Target, the N-terminal domain of Arabidopsis thaliana glutathione S-transferase U23: EEIILLDYWASMYGMRTRIALEEKKVKYEYREEDLSNKSPLLLQMNPIHKKIPVLIHEGKPICESIIQVQYIDELWPDTN

Starting antibody Fv: VH: QVQLVQSGAEVKKPGASVKVSCKASGYTSNDSVVNWVRQAPGQGLEWMGEILFPDGEAYYDEKFQGRVTMTRDTSISTAYMELSRLRSDDTAVYYCARLTKRGDIISEYWGQGTTVTVSS VL: DIQMTQSPSFLSASVGDRVTITCRASQSVYYMLAWYQQKPEKAPKRLIYKASTLDSGVPSRFSGSGSGTEFTLTISSLQPEDFATYYCQQYFDPPATFGQGTKLEIK

Computed backbone of the complex, before any changes:
Amino acid sequence: EEIILLDYWASMYGMRTRIALEEKKVKYEYREEDLSNKSPLLLQMNPIHKKIPVLIHEGKPICESIIQVQYIDELWPDTN
Amino acid sequence: QVQLVQSGAEVKKPGASVKVSCKASGYTSNDSVVNWVRQAPGQGLEWMGEILFPDGEAYYDEKFQGRVTMTRDTSISTAYMELSRLRSDDTAVYYCARLTKRGDIISEYWGQGTTVTVSS
Amino acid sequence: DIQMTQSPSFLSASVGDRVTITCRASQSVYYMLAWYQQKPEKAPKRLIYKASTLDSGVPSRFSGSGSGTEFTLTISSLQPEDFATYYCQQYFDPPATFGQGTKLEIK
């Protein structure tokens, strides 16, 4: 089960998702974006807004932090 | 040492706009974020928003949404905050604060503040 | 918005005293909490971030503790240069709200 978070260290919106994953003890791969030279993966996974954070679960992107937090809560409800 | 130098004091009438600049001297990295914080006379600190310096994406406190615009110019390492439709209760000192990261250390530098006075 | 409430709002103390300032959040901010010092007519200076991480160049007499909704700034032996106003700030959930401040004055 592959979980990747495309993020930027200073984003409070990315922080929402980071804390949600850490509180659920979900293992994930953190990828720090160079926002002045955005990765091909970011551009592929959020082509409309091209913004972080992007949560990728089994190749499927979730592009808004509030939705990402809801998604994490739904998938891992018992670790609350 | 990194220093942030802000533009000078402004006196404005209600309904006008003000644009405050915040230039980093001795620093050229775009891997940073700039926060804007204001302080009305005799009052506490109020966060207004942040701008991610590398791509220029800005995020605002909802109470300022529609009146505030934050921008930056990477070539001169300068951030800007523009507040429109000024009211007397916008009278405050406006600060920029710039965060940088070096390894695990997150450093924070503040400008000297820009006094904006809105008088009827 | 997450409201931050500081206690006390005003504190009078002597050089050498141990002082404690408390900051309470209206909901959990985990450990995304910073402490600031501000002297008159000066910009604020961050002392502590992540609730307990001391900023570079900040004297070791300053310490922070807490998580969730309750946080404490401690000055173990007050020095003349520590008389200032202190603010907490949460940066977990925008807007990154500050407490109302604690003014620390010489007794």
């Amino acid at each position: 089960e592959e979980i990747i978070l495309l993020d930027y260290w200073a984003s409070m919106y990315g922080m929402r998702t980071r804390i949600a994953l850490e509180e659920k003890k979900v293992k994930y791969e953190y990828r720090e974006e160079d926002l002045s030279n955005k990765s091909p993966l970011l551009l592929q996974m959020n082509p409309i807004h091209k913004k972080i954070p992007v949560l990728i679960h089994e190749g499927k992107p979730i592009c808004e932090s509030i939705i990402q937090v809801q998604y994490i809560d739904e998938l891992w409800p018992d670790t609350n | 040492q990194v220093q942030l130098v802000q533009s000078g004091a402004e006196v404005k009438k209600p309904g006008a706009s003000v644009k405050v600049s915040c230039k980093a001297s001795g620093y050229t990295s775009n891997d940073s974020v700039v926060n804007w914080v204001r302080q009305a006379p005799g009052q506490g600190l109020e966060w207004m928003g942040e701008i991610l310096f590398p791509d220029g994406e800005a995020y605002y406190d909802e109470k300022f949404q529609g009146r505030v615009t934050m921008t930056r110019d990477t070539s001169i390492s300068t951030a800007y905050m523009e507040l429109s439709r000024l009211r007397s209760d916008d009278t405050a000192v406006y600060y920029c604060a710039r965060l940088t990261k070096r390894g695990d250390i997150i450093s924070e530098y503040w400008g000297q503040g820009t006094t904006v006075t809105v008088s009827s | 918005d997450i409201q931050m409430t500081q206690s006390p709002s005003f504190l009078s103390a002597s050089v050498g005293d141990r002082v404690t300032i408390t900051c309470r959040a209206s909901q959990s901010v985990y450990y995304m909490l910073a402490w600031y010092q501000q002297k008159p007519e000066k910009a604020p200076k961050r002392l502590i971030y992540k609730a307990s991480t001391l900023d570079s160049g900040v004297p070791s007499r300053f310490s922070g503790s807490g998580s969730g909704t309750e946080f404490t700034l401690t000055i173990s032996s007050l020095q003349p240069e520590d008389f200032a106003t202190y603010y907490c700030q949460q940066y977990f959930d925008p807007p990154a709200t500050f407490g109302q401040g604690t003014k620390l004055e010489i007794k």

Residues are numbered sequentially along each chain, not by an antibody scheme. The site on the target combines a loop running from Tyr8 to Ser11, a helical surface extending from Met12 to Glu23, and further loop residues Leu35, Ser36, Lys38, Lys51 and Ile52. The heavy chain mainly faces the loops and the light chain the helical surface, and both reach target Met12 and Tyr13.

All structures and binding outcomes here are computed, not measured. Each design is built on, and compared with, the best so far, called the incumbent.

## Design 1

What does heavy-chain Pro54Glu/Tyr59Trp do in CDR-H2?

Result: Computed binding goes down. Heavy-chain Glu54 hydrogen-bonds to target Tyr8 and Ser36, which proline simply rested against, but brings its negative charge near target Asp34. Heavy-chain Asp55 also loses its salt bridge to target Lys38. Charge may explain the loss, though Trp59, still against target Tyr13, could contribute.

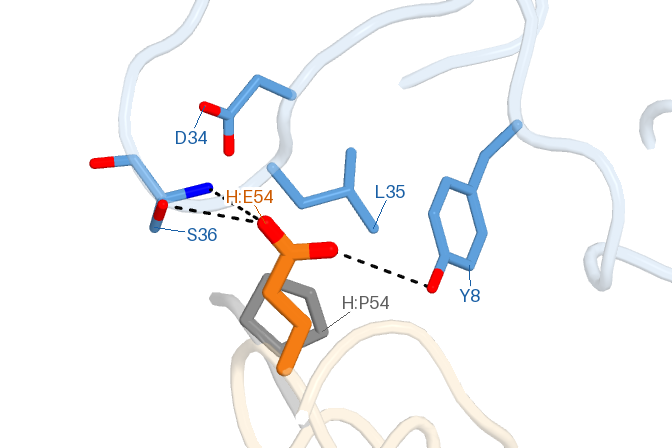
Heavy-chain Pro54Glu beside target Tyr8, Asp34, Leu35 and Ser36, with the old side chain gray, the new one orange and target residues blue. Dashes in these pictures mark polar contacts in a single prediction; the text counts only contacts that most of the models share.

## Design 2

How does heavy-chain Asp104Asn fare in CDR-H3?

Result: It ranks about level with the incumbent. Neither side chain holds a lasting contact with the target, which probably explains why removing the charge matters little.

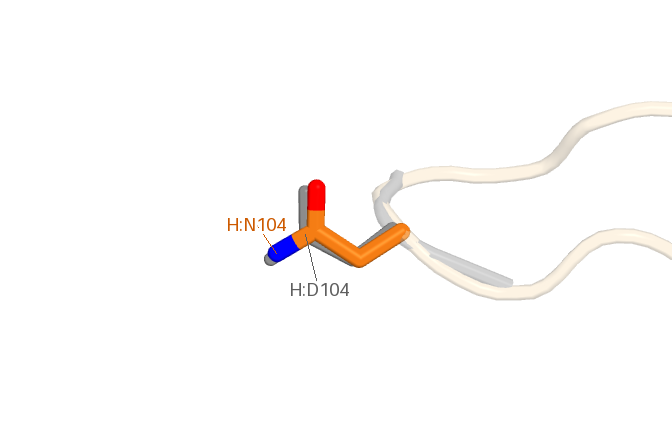
Heavy-chain Asp104Asn, with no target residue near enough to draw.

## Design 3

What follows from heavy-chain Thr28Ile with light-chain Tyr31Lys?

Result: Computed binding is essentially unchanged. Heavy-chain position 28, in CDR-H1, stays off the target. In CDR-L1, lysine gives up only the tyrosine's glancing contact with target Glu22 and forms no salt bridge, despite its opposite charge.

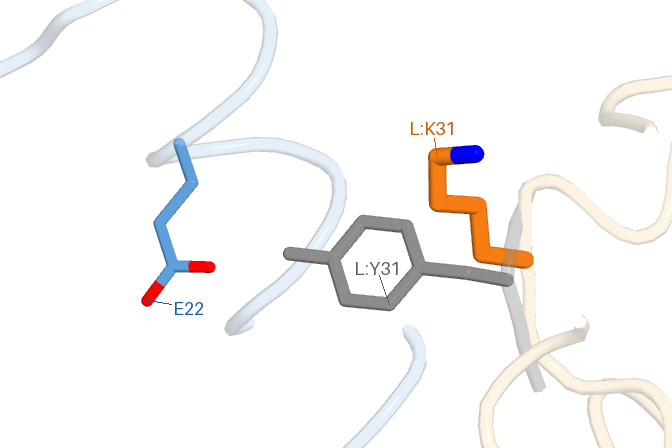
Light-chain Tyr31Lys near target Glu22.

## Design 4

What happens with light-chain Tyr30Thr in CDR-L1?

Result: It roughly ties the incumbent and is not kept. Threonine retains the contact with target Ile19 but no longer reaches target Glu23, suggesting that the ring's extra reach adds little.

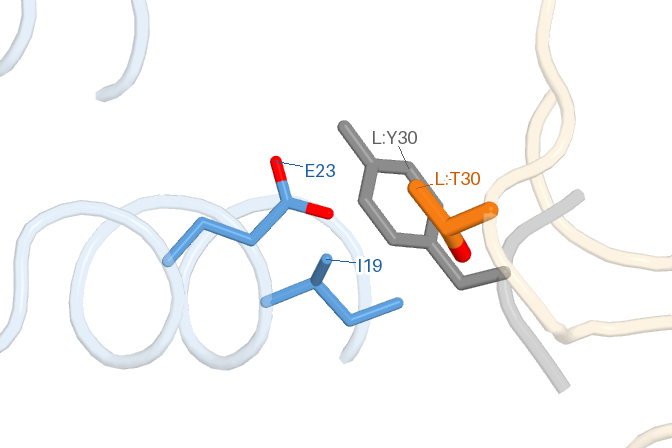
Light-chain Tyr30Thr with target Ile19 and Glu23.

## Design 5

Where does heavy-chain Pro54Tyr/Tyr59Ile/Thr100Val rank?

Result: It ranks worse. The new side chains keep the old target partners: Tyr8, Leu35 and Ser36 for position 54, Tyr13 for 59 and, faintly, Trp9 for 100. However, heavy-chain Asp55 loses target Leu35 and its salt bridge to target Lys38. That bridge also vanishes in design 1, so the rigid proline may shape CDR-H2, although both designs replace heavy-chain Tyr59 too.

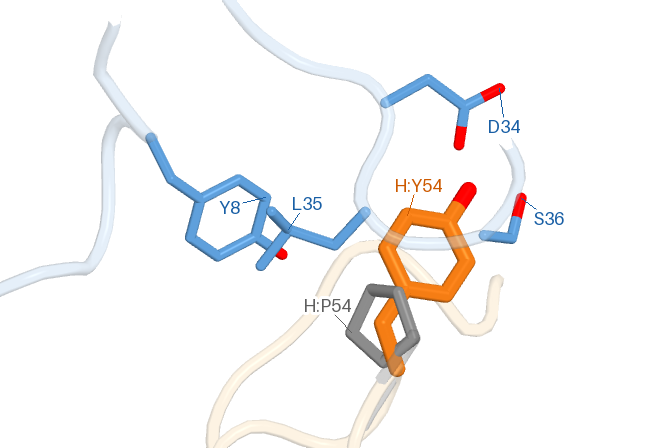
Heavy-chain Pro54Tyr among target Tyr8, Asp34, Leu35 and Ser36.

## Design 6

What is the effect of light-chain Met32Tyr in CDR-L1?

Result: It is a predicted loss. Tyrosine lies against target Met15 and Ile19 as methionine did, while light-chain Tyr91 loses target Met15. A stiff ring may fit less comfortably than a flexible chain, but hydrogen bonds appear elsewhere, and the contacts do not clearly explain the drop.

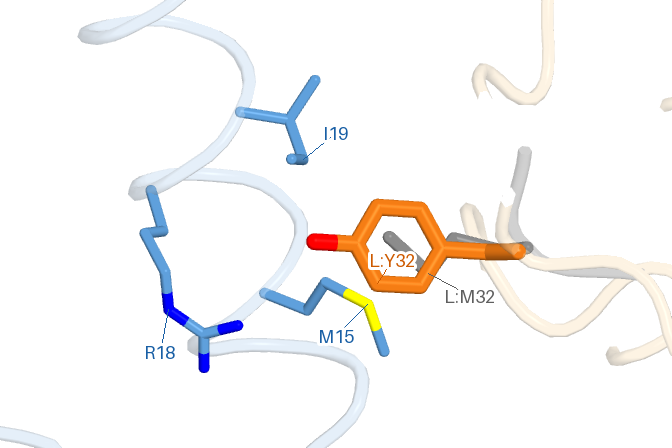
Light-chain Met32Tyr beside target Met15, Arg18 and Ile19.

## Design 7

How does heavy-chain Ser32Ile compare in CDR-H1?

Result: The ranking hardly moves, and the starting design remains the incumbent. Both residues make a backbone hydrogen bond with target Tyr8, an interaction that apparently does not need the serine side chain.

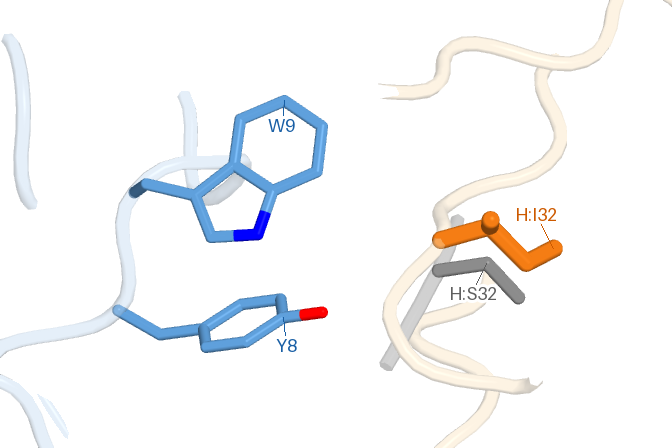
Heavy-chain Ser32Ile near target Tyr8 and Trp9.

## Design 8

What comes of shortening a CDR-H2 acid with heavy-chain Glu57Asp?

Result: It scores slightly above the incumbent and replaces it. Aspartate still touches target Lys51 but lacks glutamate's salt bridge in this structure, so the contacts leave the small predicted gain unexplained.

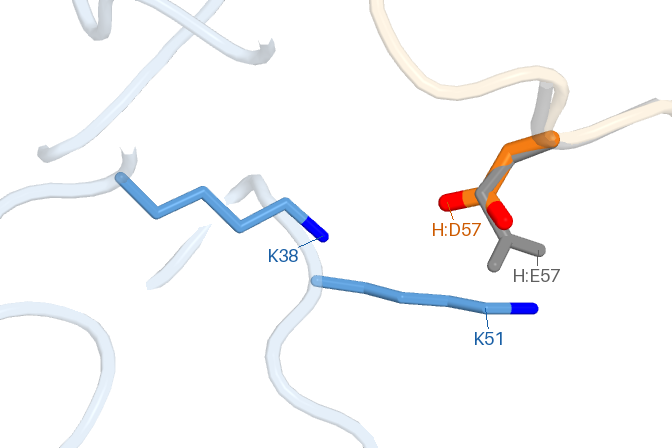
Heavy-chain Glu57Asp with target Lys38 and Lys51.

## Design 9

What about heavy-chain Asp57Gln/Tyr59Leu with light-chain Tyr91Phe?

Result: Computed binding holds about steady, and the incumbent stays. The positions keep their respective target partners, Lys51, Tyr13 and Met15. Unless opposing effects cancel, the acid and the tyrosine hydroxyls seem dispensable here.

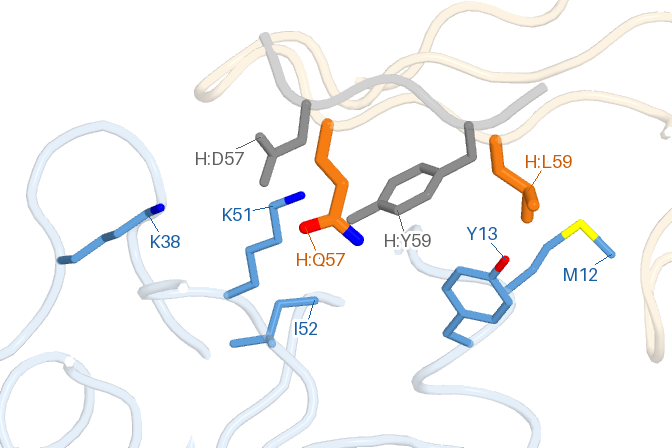
Heavy-chain Asp57Gln/Tyr59Leu with target Met12, Tyr13, Lys38, Lys51 and Ile52.

## Design 10

What does heavy-chain Glu50Phe change in CDR-H2?

Result: Computed binding goes up slightly, making this the incumbent. Glutamate touched target Met12, whereas phenylalanine reaches target Tyr13 as well. A nonpolar ring plausibly suits this patch, though heavy-chain framework residue Trp47 loses its own contact with target Met12.

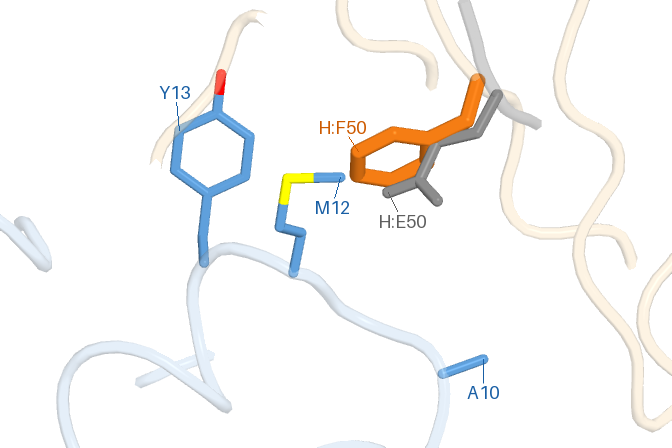
Heavy-chain Glu50Phe beside target Ala10, Met12 and Tyr13.

## Design 11

How does heavy-chain Asp31Asn/Phe50Glu/Leu52Gln fare?

Result: It scores below the incumbent. In the heavy chain, Asn31 preserves the hydrogen bonds to target Tyr8 and Trp9, but Glu50 loses target Tyr13 and only grazes Met12, Gln52 loses target Leu35, and Asp55 parts from target Lys38. Reduced nonpolar contact is a possible cause, but no substitution can be singled out.

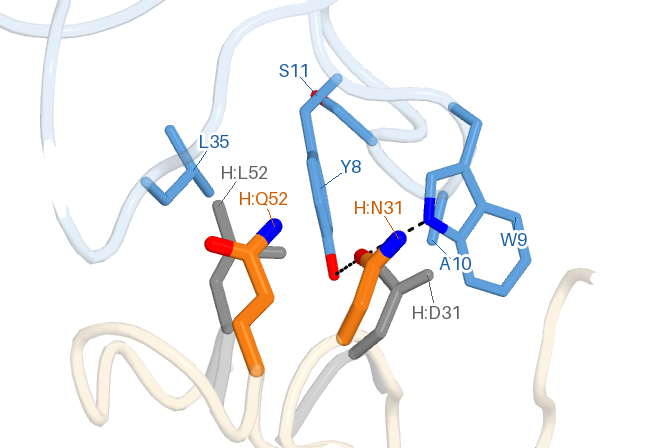
Heavy-chain Asp31Asn/Leu52Gln with target Tyr8 through Ser11 and Leu35.

## Design 12

Where does heavy-chain Asp55Val with light-chain Tyr91Ile land?

Result: The pair ranks worse. Valine stays against target Leu35 but cannot form aspartate's salt bridge with target Lys38. In CDR-L3, isoleucine gives up the tyrosine's contact with target Met15 and merely brushes target Met12. Either change could account for the predicted loss.

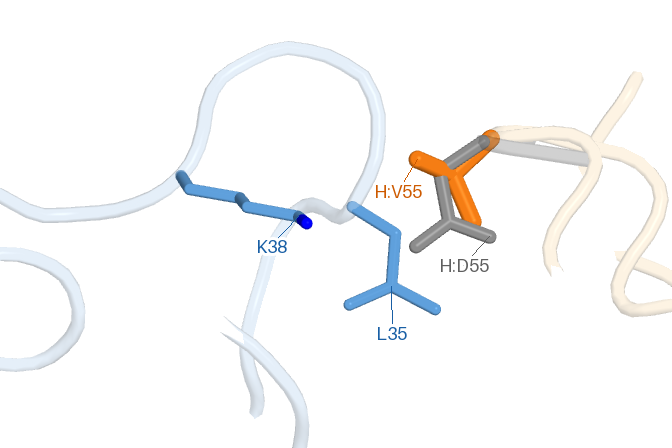
Heavy-chain Asp55Val near target Leu35 and Lys38.

## Design 13

What happens with heavy-chain Asp31Leu/Pro54Leu/Lys101Met?

Result: The predicted loss is large. No reliable bound arrangement emerges, so new contacts cannot be read. Before substitution, heavy-chain Asp31 hydrogen-bonds to target Tyr8 and Trp9, Pro54 meets target Tyr8 and Leu35, and Lys101 lies against target Trp9. A leucine side chain cannot hydrogen-bond, and disturbing these positions together may undo the hold on the target's aromatic loop.

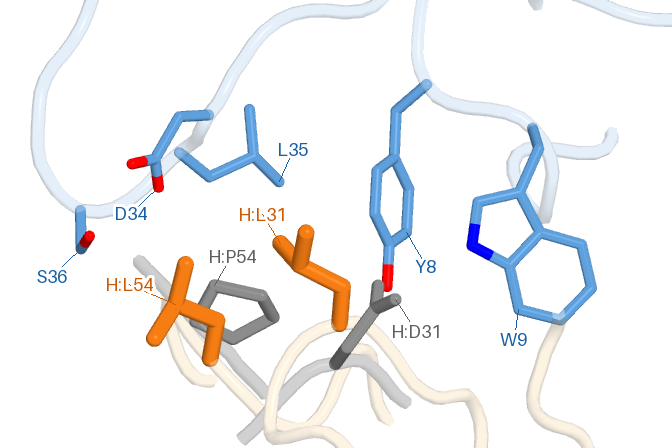
Heavy-chain Asp31Leu/Pro54Leu with target Tyr8, Trp9, Asp34, Leu35 and Ser36.

## Design 14

What does a larger side chain, heavy-chain Leu52Trp, do in CDR-H2?

Result: It scores about even and is not kept. Tryptophan retains leucine's contacts with target Tyr8 and Leu35 and adds target Ser11 and Ile52. Losses nearby may offset this: heavy-chain Phe50 leaves target Tyr13, and heavy-chain Ser32 loses its backbone hydrogen bond.

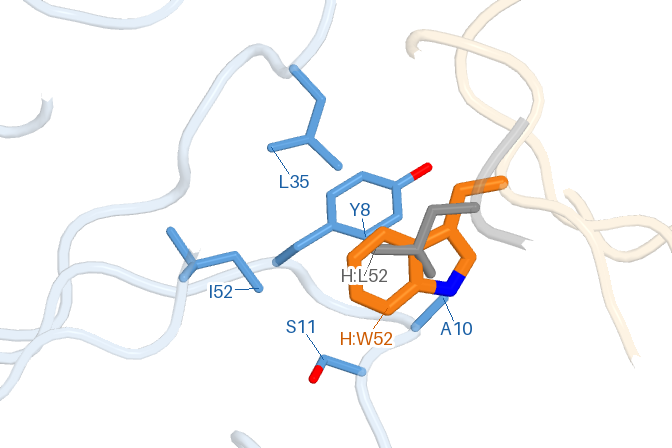
Heavy-chain Leu52Trp among target Tyr8, Ala10, Ser11, Leu35 and Ile52.

## Design 15

How does heavy-chain Leu52Trp/Asp57Glu with light-chain Met32Gln compare?

Result: It ranks better, and all three substitutions carry forward. Tryptophan extends beyond leucine's contacts to target Ser11, Tyr13 and Ile52. Glutamate touches target Lys51 without the salt bridge that aspartate makes in the outgoing incumbent, and glutamine keeps target Met15 but releases Ile19. Since the tryptophan alone is neutral, the predicted gain may come from the glutamine or from the combination; the contacts do not settle which.

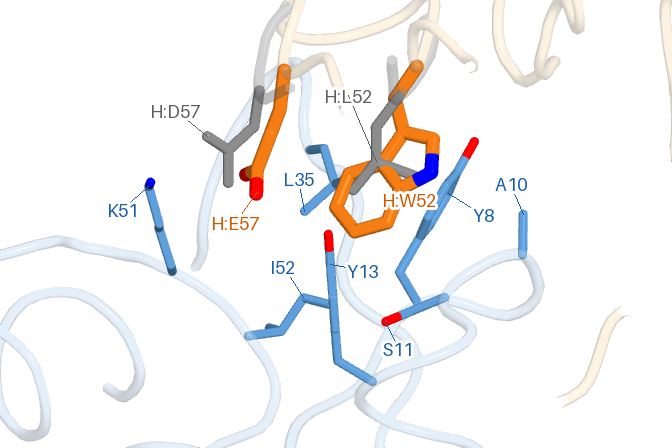
Heavy-chain Leu52Trp/Asp57Glu with target residues including Tyr8, Ser11, Tyr13, Leu35, Lys51 and Ile52.

## Design 16

What is the effect of light-chain Tyr31Val in CDR-L1?

Result: There is no clear predicted change, so tyrosine stays. It only skims target Met15, Ile19 and Glu22, and valine makes no lasting contact. As in design 3, the position looks peripheral.

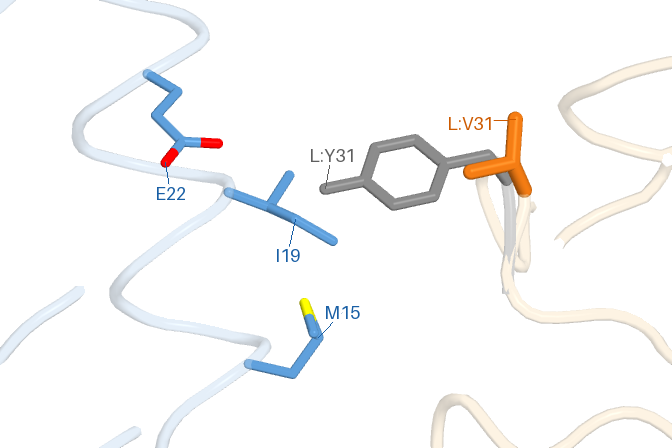
Light-chain Tyr31Val near target Met15, Ile19 and Glu22.

## Design 17

What follows from heavy-chain Phe50Glu/Phe53Ile in CDR-H2?

Result: A slight predicted gain makes this the incumbent. Glutamate only grazes target Ala10 and Met12, where phenylalanine covered Met12 and Tyr13, and position 53 stays off the target. Elsewhere in the heavy chain, Trp47 regains target Met12, Val33 reaches target Tyr8, and Glu57 forms a salt bridge with target Lys51. The benefit may be indirect, and since Glu50Phe earlier gave a slight predicted gain, position 50 shows no firm preference.

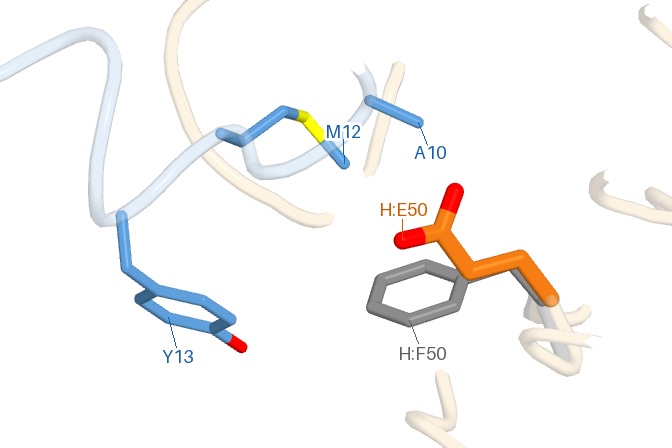
Heavy-chain Phe50Glu beside target Ala10, Met12 and Tyr13.

## Design 18

What about heavy-chain Asp55Trp/Glu57Tyr with light-chain Gln32Trp?

Result: It scores far below the incumbent, and the modelled complex is too uncertain to assign contacts. The replaced residues meet target Leu35, Lys51 and Met15, respectively. Bulky rings may crowd these sites while removing negative charge near the target's lysines.

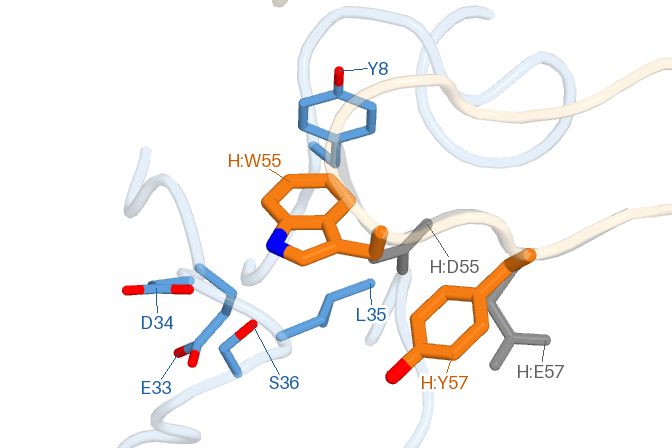
Heavy-chain Asp55Trp/Glu57Tyr, with the old binder laid onto the new pose, near target Tyr8 and Glu33 through Ser36.

## Design 19

How does light-chain Ala96Phe fare in CDR-L3?

Result: It ranks alongside the incumbent and is not kept. The ring touches target Met12 just as alanine does. Heavy-chain Tyr59 gains that methionine while heavy-chain Trp47 loses it, suggesting that the added bulk mostly redistributes contacts.

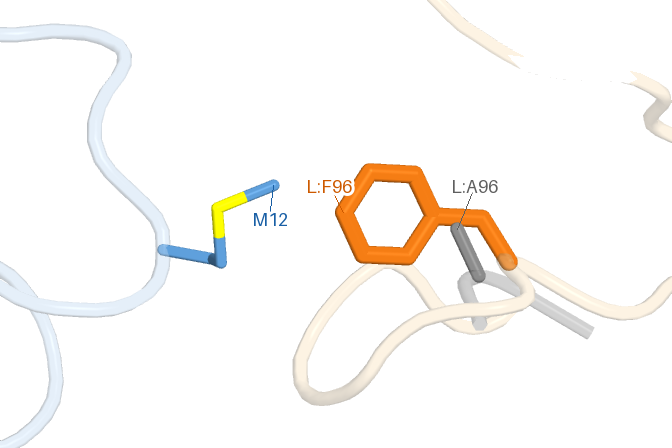
Light-chain Ala96Phe against target Met12.

## Which design ranks best overall?

Design 17 does, with this sequence: VH: QVQLVQSGAEVKKPGASVKVSCKASGYTSNDSVVNWVRQAPGQGLEWMGEIWIPDGEAYYDEKFQGRVTMTRDTSISTAYMELSRLRSDDTAVYYCARLTKRGDIISEYWGQGTTVTVSS VL: DIQMTQSPSFLSASVGDRVTITCRASQSVYYQLAWYQQKPEKAPKRLIYKASTLDSGVPSRFSGSGSGTEFTLTISSLQPEDFATYYCQQYFDPPATFGQGTKLEIK

It scores far above the start in computed binding, and its interface is predicted with confidence. It differs only by heavy-chain Leu52Trp/Phe53Ile and light-chain Met32Gln, because heavy-chain positions 50 and 57 return to glutamate.

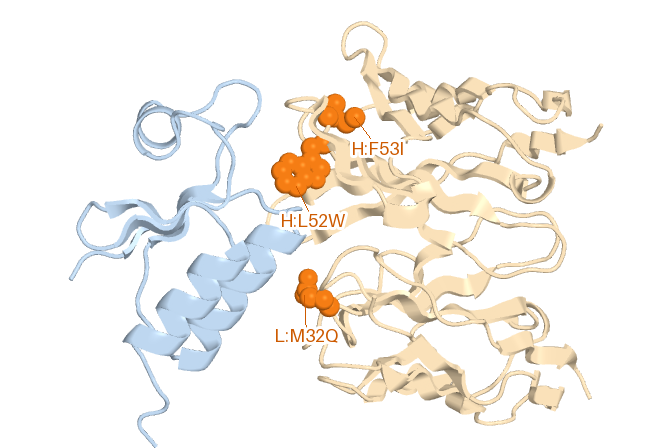
The final complex, with the target pale blue, the binder pale orange and side chains that differ from the start as orange spheres.

## What does this target want from a binder?

The predictions favor a mixed polar and nonpolar hold on target Tyr8 and Trp9. Heavy-chain Asp31 supplies hydrogen bonds, while heavy-chain Val33, Leu99, Lys101 and Ile106 offer aliphatic surface to the rings.

In CDR-H2, they favor a large hydrophobic residue at heavy-chain 52 and proline at 54, both against target Tyr8 and Leu35. The best design also keeps acids at heavy-chain 55 and 57, although only the latter still forms a salt bridge, with target Lys51, and glutamine appears tolerated there.

Along the helical surface, heavy-chain Trp47 and Tyr59 and light-chain Pro94 and Ala96 give nonpolar cover to target Met12 and Tyr13. Light-chain Tyr30 and Phe92 meet target Ile19, and light-chain Asp93 pairs with target Arg16. Beside target Met15, the predictions favor a flexible side chain at light-chain 32.

They disfavor an aromatic ring at that position, and combinations that replace heavy-chain Pro54 or make heavy-chain Asp31 or Asp55 hydrophobic, though those substitutions are never tested alone. Changes at heavy-chain 28 and 104 or light-chain 31 do little. Extra contacts do not by themselves raise computed binding, and the retained substitutions are supported as a set, since none shows a predicted gain in isolation.